Biochemist: The target is a winged helix-turn-helix transcriptional regulator from the Terrabacteria group.

Target sequence: MASDPFKALGDPHRRAIVELLGKGPRSVQEIADDLPISRPAVSRHLRLLKSARLVIDESKGARRLYQLHGAGVEAAQKYLDEVWGEAAARFRLLAENTKPARRKR

Starting nanobody, numbered sequentially: QGQLVESGGGLVQPGGSLRLSCADAGDTFSNALMAWYRQAPGKERELVARIKLSVFIYYADFVKGRFTISRDNAKSTLYLQMNSLKPEDTAMYYCARGPLSSRGEIYWGQGTRVTVSA

Co-folded model of the target and the binder:
């Protein structure tokens, strides 16, 4: 439910946040410094990304740092791969209905 | 419109390198799941690599670190850097733009030919 990567990544700012975090952990302020949106907006996007299990946060000293959630990114990857495979299968089915060729896999 | 146009194919010796490009005229490139496929004569089309953002990247097992998929959203262009090429990499290489949702379609380019021979 809450882990639909297409929905979580449909917003361009959330995509930009994920790209930044791919380069390493960031605080909310560090993310906001690199994006054309307010700090409260960044915090809102981070909550959505956390609920989608794409990011986690942890305290490091006096700072709260956000980073990509390794297991969550891996799960999202698997889901995206599955959706792709289904779309590719649908394309092949349409092509086969106009030609005699067969495919497997 | 949204046509995909591949370029960069050619004839190369084993061990050589090529960089394939795929220009996407559509306006959904930055959000799209993009892929490279290949098809050798007499064989089925097979996935080479898939990318969404710079974070969600998949490579087929046969790539073994030799190829790198990347994208440039400012240019709406997908790339495949192919190094250490082998004769078995000879194929027509196709760019594909994938679904924007769980039920979307895949769109294919015309392909660019890669030939690896001594």

Structural biologist: All structures and binding changes here are computed predictions, not laboratory measurements.

Biochemist: Would the nanobody hold on more firmly with Val55Tyr and Ile106Leu?

Structural biologist: Val55 in CDR2 rests against target Val18 and Leu68, and Ile106 in CDR3 against target Trp84, Ala87 and Ala88. The predicted hold is far weaker, with no reliable binding pose. Tyrosine may be too bulky, but either substitution could be responsible.

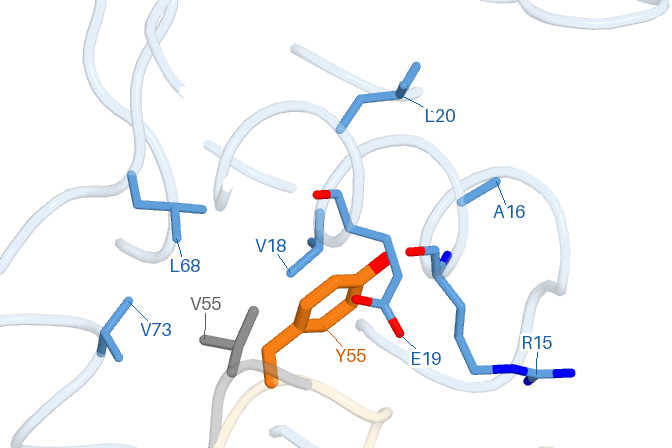
Val55Tyr with target Val18 and Leu68, showing the old side chain in gray, the new in orange and target residues in blue. These views use one predicted model apiece and draw its polar contacts as dashes; the discussion ignores those that don't recur across predictions.

Biochemist: What is expected from Asn31Asp?

Structural biologist: Asn31 in CDR1 touches and hydrogen-bonds to target Arg15. Predicted binding diminishes. Aspartate makes a salt bridge to that arginine, while binder Lys52 loses target Leu9, so pairing charges apparently does not guarantee a gain.

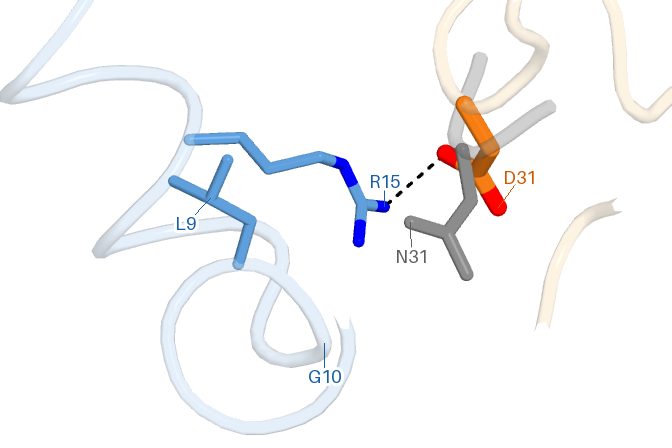
Asn31Asp with target Leu9, Gly10 and Arg15.

Biochemist: Is the Leu100Arg mutant a better binder?

Structural biologist: Leu100 in CDR3 only grazes target Phe6. The mutant is predicted to be far poorer and cannot be placed confidently. So faint a contact does not explain that loss.

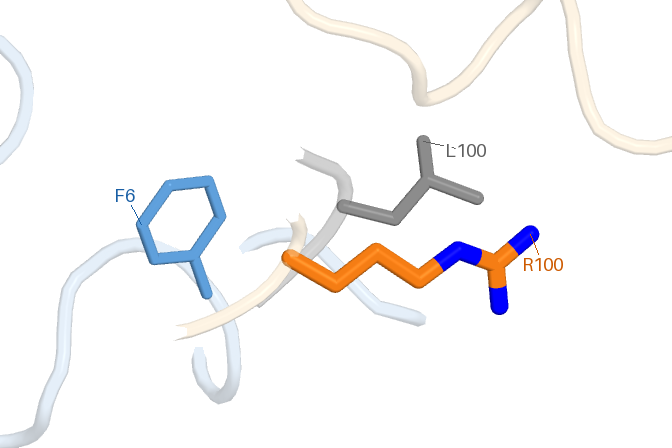
Leu100Arg with target Phe6.

Biochemist: Phe56Tyr: gain, loss or wash?

Structural biologist: Phe56 in CDR2 nestles among target Leu9, Val73, Ala76, Gln77 and Leu80. A large predicted loss, without a dependable pose. This mostly nonpolar pocket probably cannot accommodate the added hydroxyl.

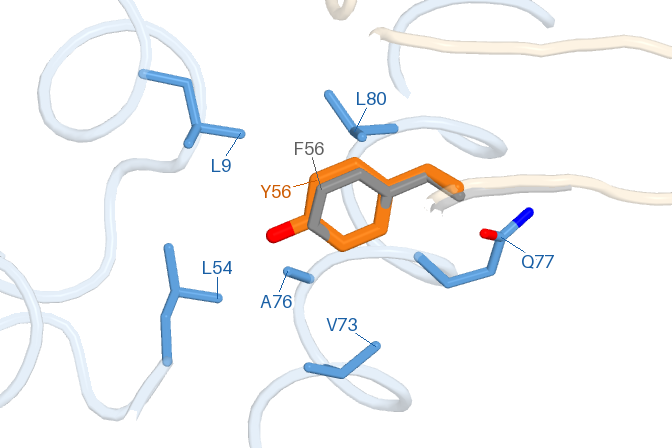
Phe56Tyr with target Leu9, Val73, Ala76, Gln77 and Leu80.

Biochemist: Does Lys52Phe leave binding unchanged?

Structural biologist: Lys52 in CDR2 contacts target Leu9. Predicted binding is about the same, so the starting design stays. Binder Phe52, Phe56 and Leu100 all engage target Phe6, perhaps offset by losses that include binder Tyr37's hydrogen bond to target Trp84.

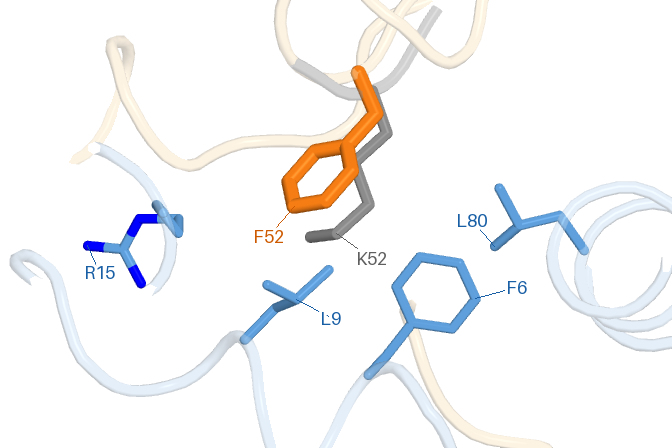
Lys52Phe with target Phe6 and Leu9.

Biochemist: Do Asn31Asp, Leu33Ile and Tyr58Lys raise affinity?

Structural biologist: In CDR1, Asn31 bonds to target Arg15 and Leu33 meets target Leu80 and Trp84; Tyr58 in CDR2 skims target Gln77 and Asp81. Computed affinity hardly changes, and none is kept. Ile33 preserves both contacts and Lys58 forms a salt bridge with target Asp81, but Asp31 has no stable partner, so the effects may cancel.

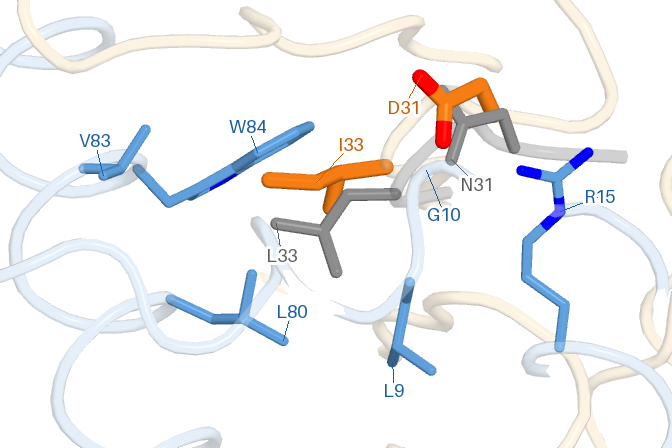
Leu33Ile and Asn31Asp with target Arg15, Leu80 and Trp84.

Biochemist: Would Leu53Ile, Ser54Tyr and Val55Ala tighten the grip?

Structural biologist: This CDR2 stretch covers target Leu9, Arg15, Val18, Glu19 and Leu68, with Ser54 hydrogen-bonding to the glutamate. The modelled grip is much weaker, and no convincing pose emerges. Losing serine's small polar side chain while reshaping both neighbours may spoil the fit.

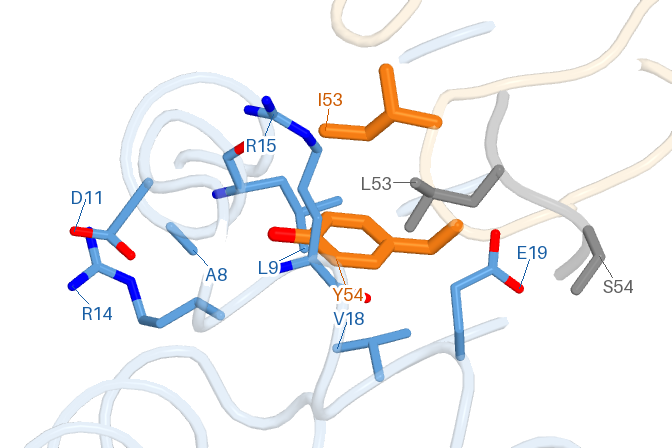
Leu53Ile and Ser54Tyr with target Arg15, Val18 and Glu19.

Biochemist: What should we expect from Lys52Tyr with Leu100Arg?

Structural biologist: Lys52 lies against target Leu9, and Leu100 brushes target Phe6. Predicted binding improves, making this the best design so far. Both new side chains pack against that phenylalanine, and binder framework residues Glu44 and Arg45 reach target Arg92 and Phe91, respectively. Since Leu100Arg alone is harmful, Tyr52 seems to change how the arginine is accommodated.

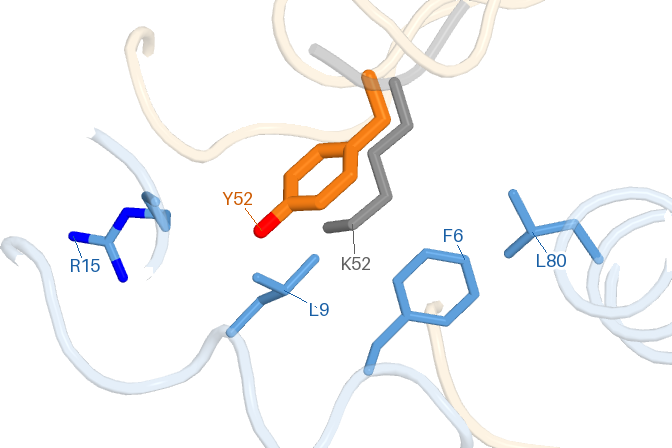
Lys52Tyr with target Phe6 and Leu9.

Biochemist: Does adding Asn31Arg and Pro99Ala make a better binder?

Structural biologist: Asn31 bonds to target Arg15; Pro99 in CDR3 sits on target Val83 and Trp84, with a backbone hydrogen bond to the latter. Predicted binding is far poorer, with the pose unresolved. Two facing arginines may repel, and removing proline may loosen the loop.

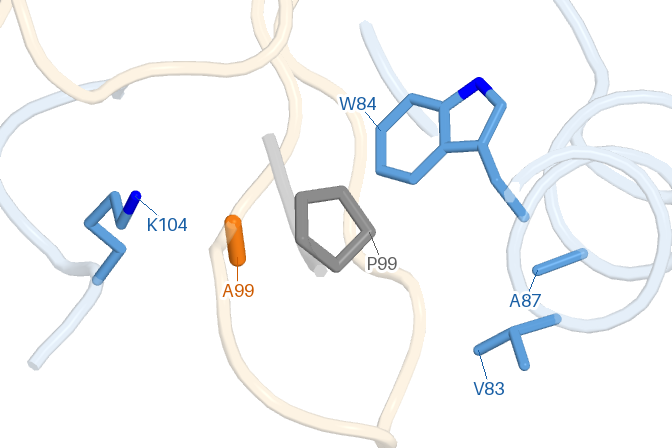
Pro99Ala with target Val83, Trp84 and Ala87.

Biochemist: Tyr52Asp with Arg100Lys: gain, loss or wash?

Structural biologist: Both existing residues lean on target Phe6. A large computed loss. Asp52 instead contacts target Leu80 and hydrogen-bonds to target Trp84. Lys100 scarcely reaches target Phe6 and binder Phe56 loses it, suggesting that packing around this ring matters.

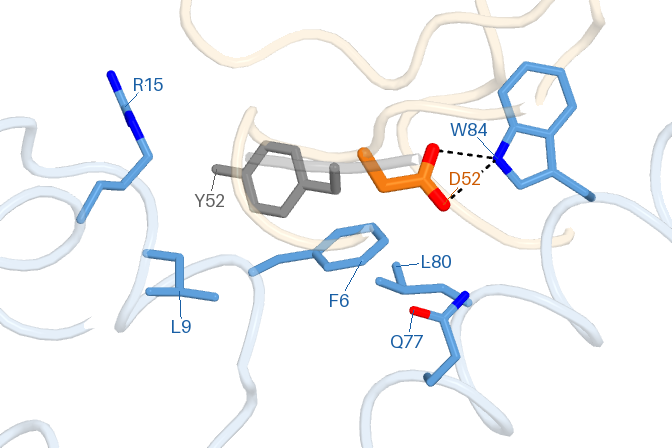
Tyr52Asp with target Phe6, Leu80 and Trp84.

Biochemist: Is binding unchanged by Arg100Leu and Glu105Leu?

Structural biologist: In CDR3, Arg100 contacts target Phe6, while Glu105 only skims target Arg90. Predicted binding goes down. The leucines make much the same contacts, which leaves the decline unexplained.

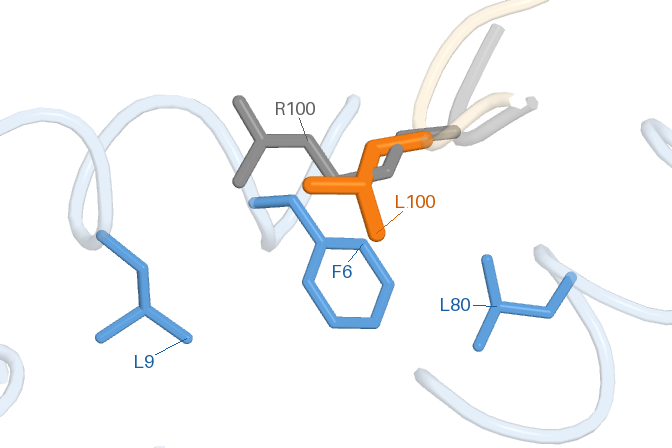
Arg100Leu with target Phe6, Leu9 and Leu80.

Biochemist: Do Thr28Asn, Asn31Asp and Tyr58Arg increase affinity?

Structural biologist: Thr28 in CDR1 has no lasting contact, Asn31 bonds to target Arg15, and Tyr58 grazes target Gln77. Modelled affinity improves, and all three carry forward. Arg58 forms salt bridges with target Glu74 and Asp81 and touches Gln77; Asp31 pairs with target Arg15; Asn28 stays free. Bridging two acids on one helix plausibly helps, though no mutant isolates that effect.

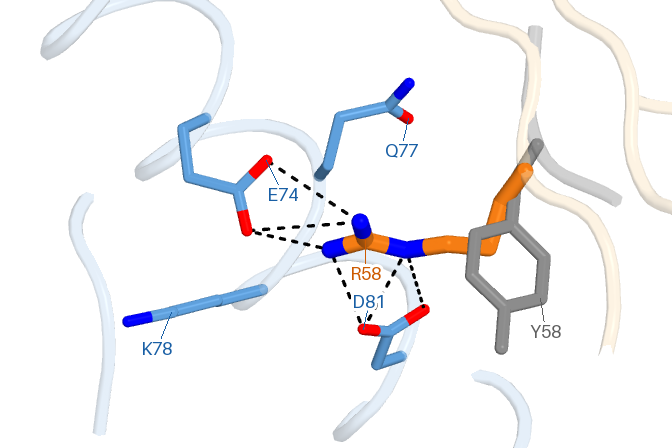
Tyr58Arg with target Glu74, Gln77 and Asp81.

Biochemist: Would Met34Trp and Arg58Asn give a firmer hold?

Structural biologist: Met34 in CDR1 hardly reaches target Trp84, while Arg58 bridges those two acids. The expected hold is far weaker. Trp34 adds no packing, Asn58 only hydrogen-bonds to target Asp81, and binder Tyr52 loses target Phe6. The missing charge, the added bulk or both may be responsible.

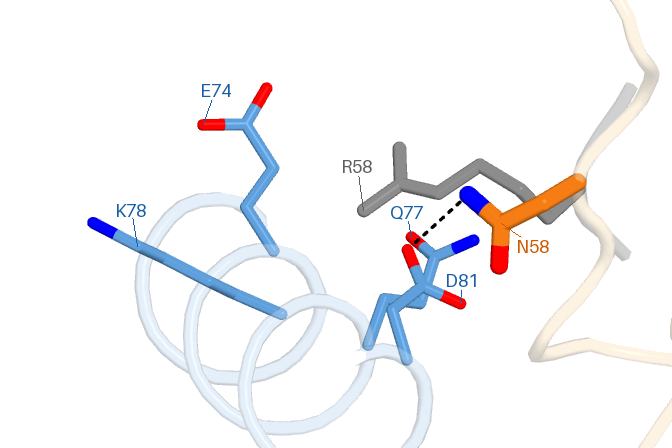
Arg58Asn with target Glu74 and Asp81.

Biochemist: What is the expected outcome of Ile57Gln?

Structural biologist: Ile57 in CDR2 makes a backbone hydrogen bond to target Gln77. Predicted binding improves, giving a new best design so far. Gln57 keeps that bond, while binder Tyr37, Phe56 and Ser102 gain contacts with target Ala88, Leu80 and Glu86, respectively. Some packing by binder Arg58 and Pro99 disappears. The benefit appears indirect.

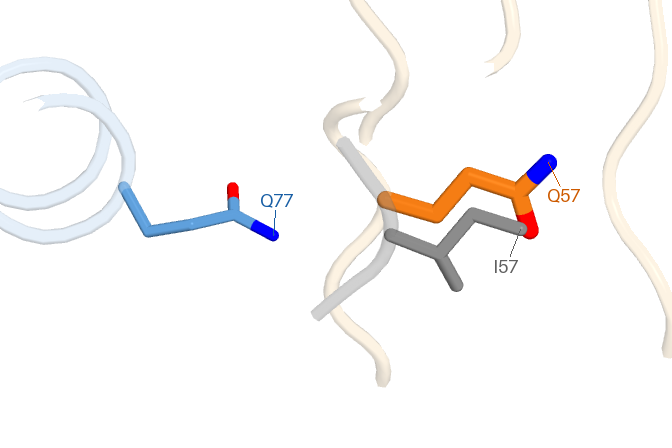
Ile57Gln with target Gln77.

Biochemist: Does a mutant with Ser54Gly, Gln57Ser and Arg103Gly beat that design?

Structural biologist: Ser54 bonds to target Glu19, Gln57's backbone bonds to target Gln77, and Arg103 in CDR3 brushes target Arg90. It is predicted to bind far less well. Ser57 keeps the backbone bond and Gly103 gains one to target Arg90, but Gly54 nearly loses the glutamate. Those missing hydrogen bonds and glycine's flexibility are plausible causes.

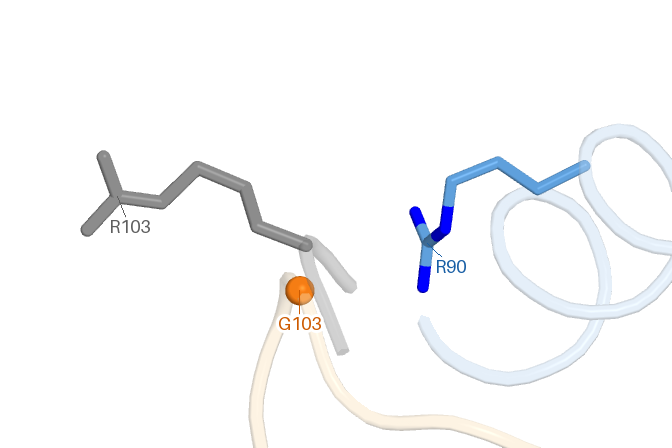
Arg103Gly with target Arg90.

Biochemist: Tyr52Asn with Ala96Val: gain, loss or wash?

Structural biologist: Tyr52 meets target Phe6, and Ala96 in CDR3 lies against target Trp84. A large predicted loss, with no trustworthy pose. Asparagine probably cannot replace the aromatic packing, and valine may crowd the tryptophan.

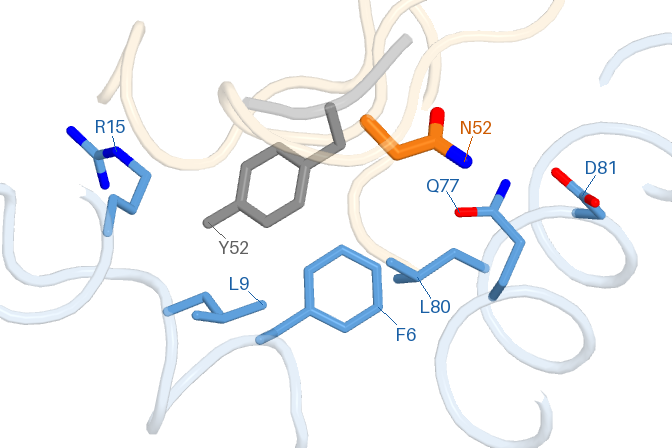
Tyr52Asn with target Phe6, Leu9 and Leu80.

Biochemist: Do Asp31Tyr and Arg50Asp leave binding as it is?

Structural biologist: Asp31 pairs with target Arg15. Arg50 in CDR2 pairs with target Asp81, hydrogen-bonds to Gln77 and lies along Leu80 and Trp84. Computed binding falls sharply, and the pose becomes uncertain. Neither original salt bridge is possible, and Asp50 may repel target Asp81.

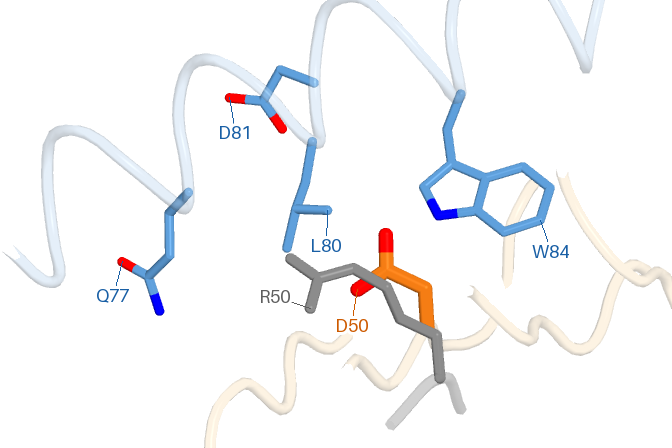
Arg50Asp with target Gln77, Leu80, Asp81 and Trp84.

Biochemist: Is affinity gained with Arg50Met, Val55His and Arg103Asp?

Structural biologist: Arg50 holds that network around target Asp81, Val55 touches target Val18 and Leu68, and Arg103 grazes target Arg90. Predicted affinity drops greatly, with no settled pose. Methionine cannot supply the salt bridge, and histidine may fit valine's nonpolar site poorly.

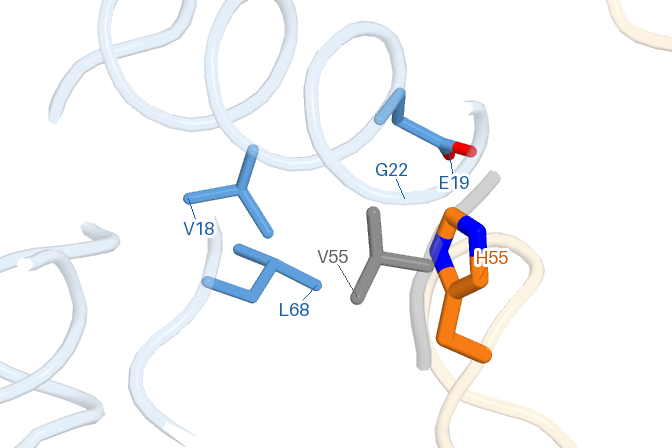
Val55His with target Val18, Glu19 and Leu68.

Biochemist: Would Leu53Tyr hold the target more firmly?

Structural biologist: Leu53 in CDR2 rests on target Arg15. Far less firmly, by the prediction. Tyr53 adds a hydrogen bond to that arginine and reaches target Leu9, but binder Leu33, Tyr37 and Phe56 lose target Phe6, Ala88 and Leu80, respectively. The larger ring may shift the surrounding interface.

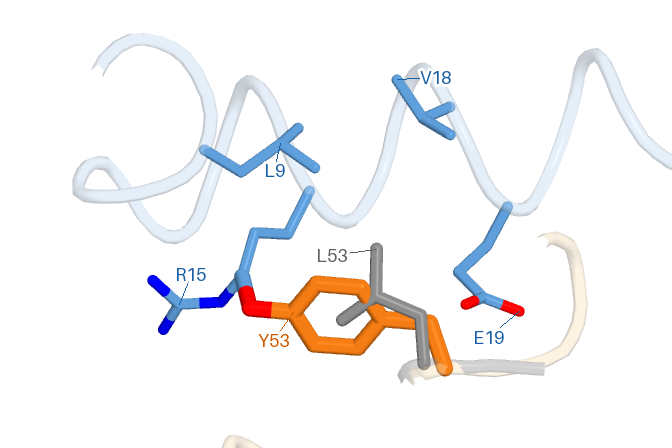
Leu53Tyr with target Leu9, Arg15, Val18 and Glu19.

Biochemist: Which design is best overall?

Structural biologist: The one carrying Thr28Asn, Asn31Asp, Lys52Tyr, Ile57Gln, Tyr58Arg and Leu100Arg, which is predicted to bind far better than the start, with a confidently modelled interface.

Final sequence: QGQLVESGGGLVQPGGSLRLSCADAGDNFSDALMAWYRQAPGKERELVARIYLSVFQRYADFVKGRFTISRDNAKSTLYLQMNSLKPEDTAMYYCARGPRSSRGEIYWGQGTRVTVSA

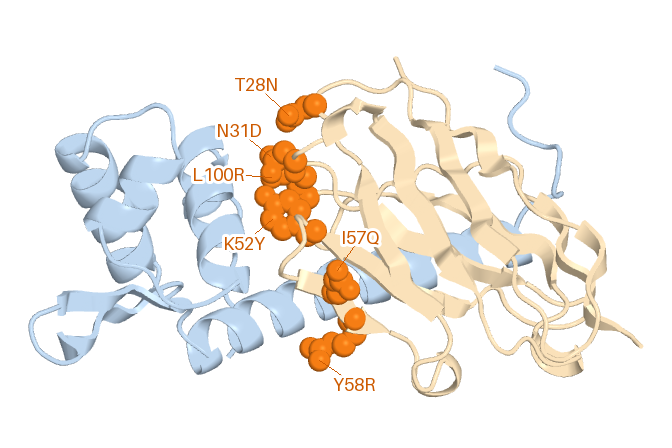
The final complex, with the target pale blue, the binder pale orange and the substituted side chains as orange spheres.

Biochemist: So what does this target want from a binder?

Structural biologist: The predictions favor a closely fitted nonpolar core. Binder Leu33, Ala35, Tyr37, Ala96 and Ile106 surround target Trp84, binder Phe56 fills the pocket beside target Leu80, and binder Val55 covers target Val18 and Leu68. At target Phe6, they favor aromatic Tyr52 together with Arg100.

Around that core, they favor complementary polar groups: binder Arg50 and Arg58 facing the target's acidic Asp81 and Glu74 patch, and binder Ser54 bonding to target Glu19. Binder Gln57 seems to help indirectly, while binder Asp31, opposite target Arg15, features in a gain only alongside other substitutions.

In the binder, they argue against tyrosine at 53 or 56, and against Arg100 while Lys52 remains. Less certainly, because these substitutions come in groups, they disfavor large rings at 55, small polar residues at 52, and giving up Arg50, Ser54, Arg58 or Pro99.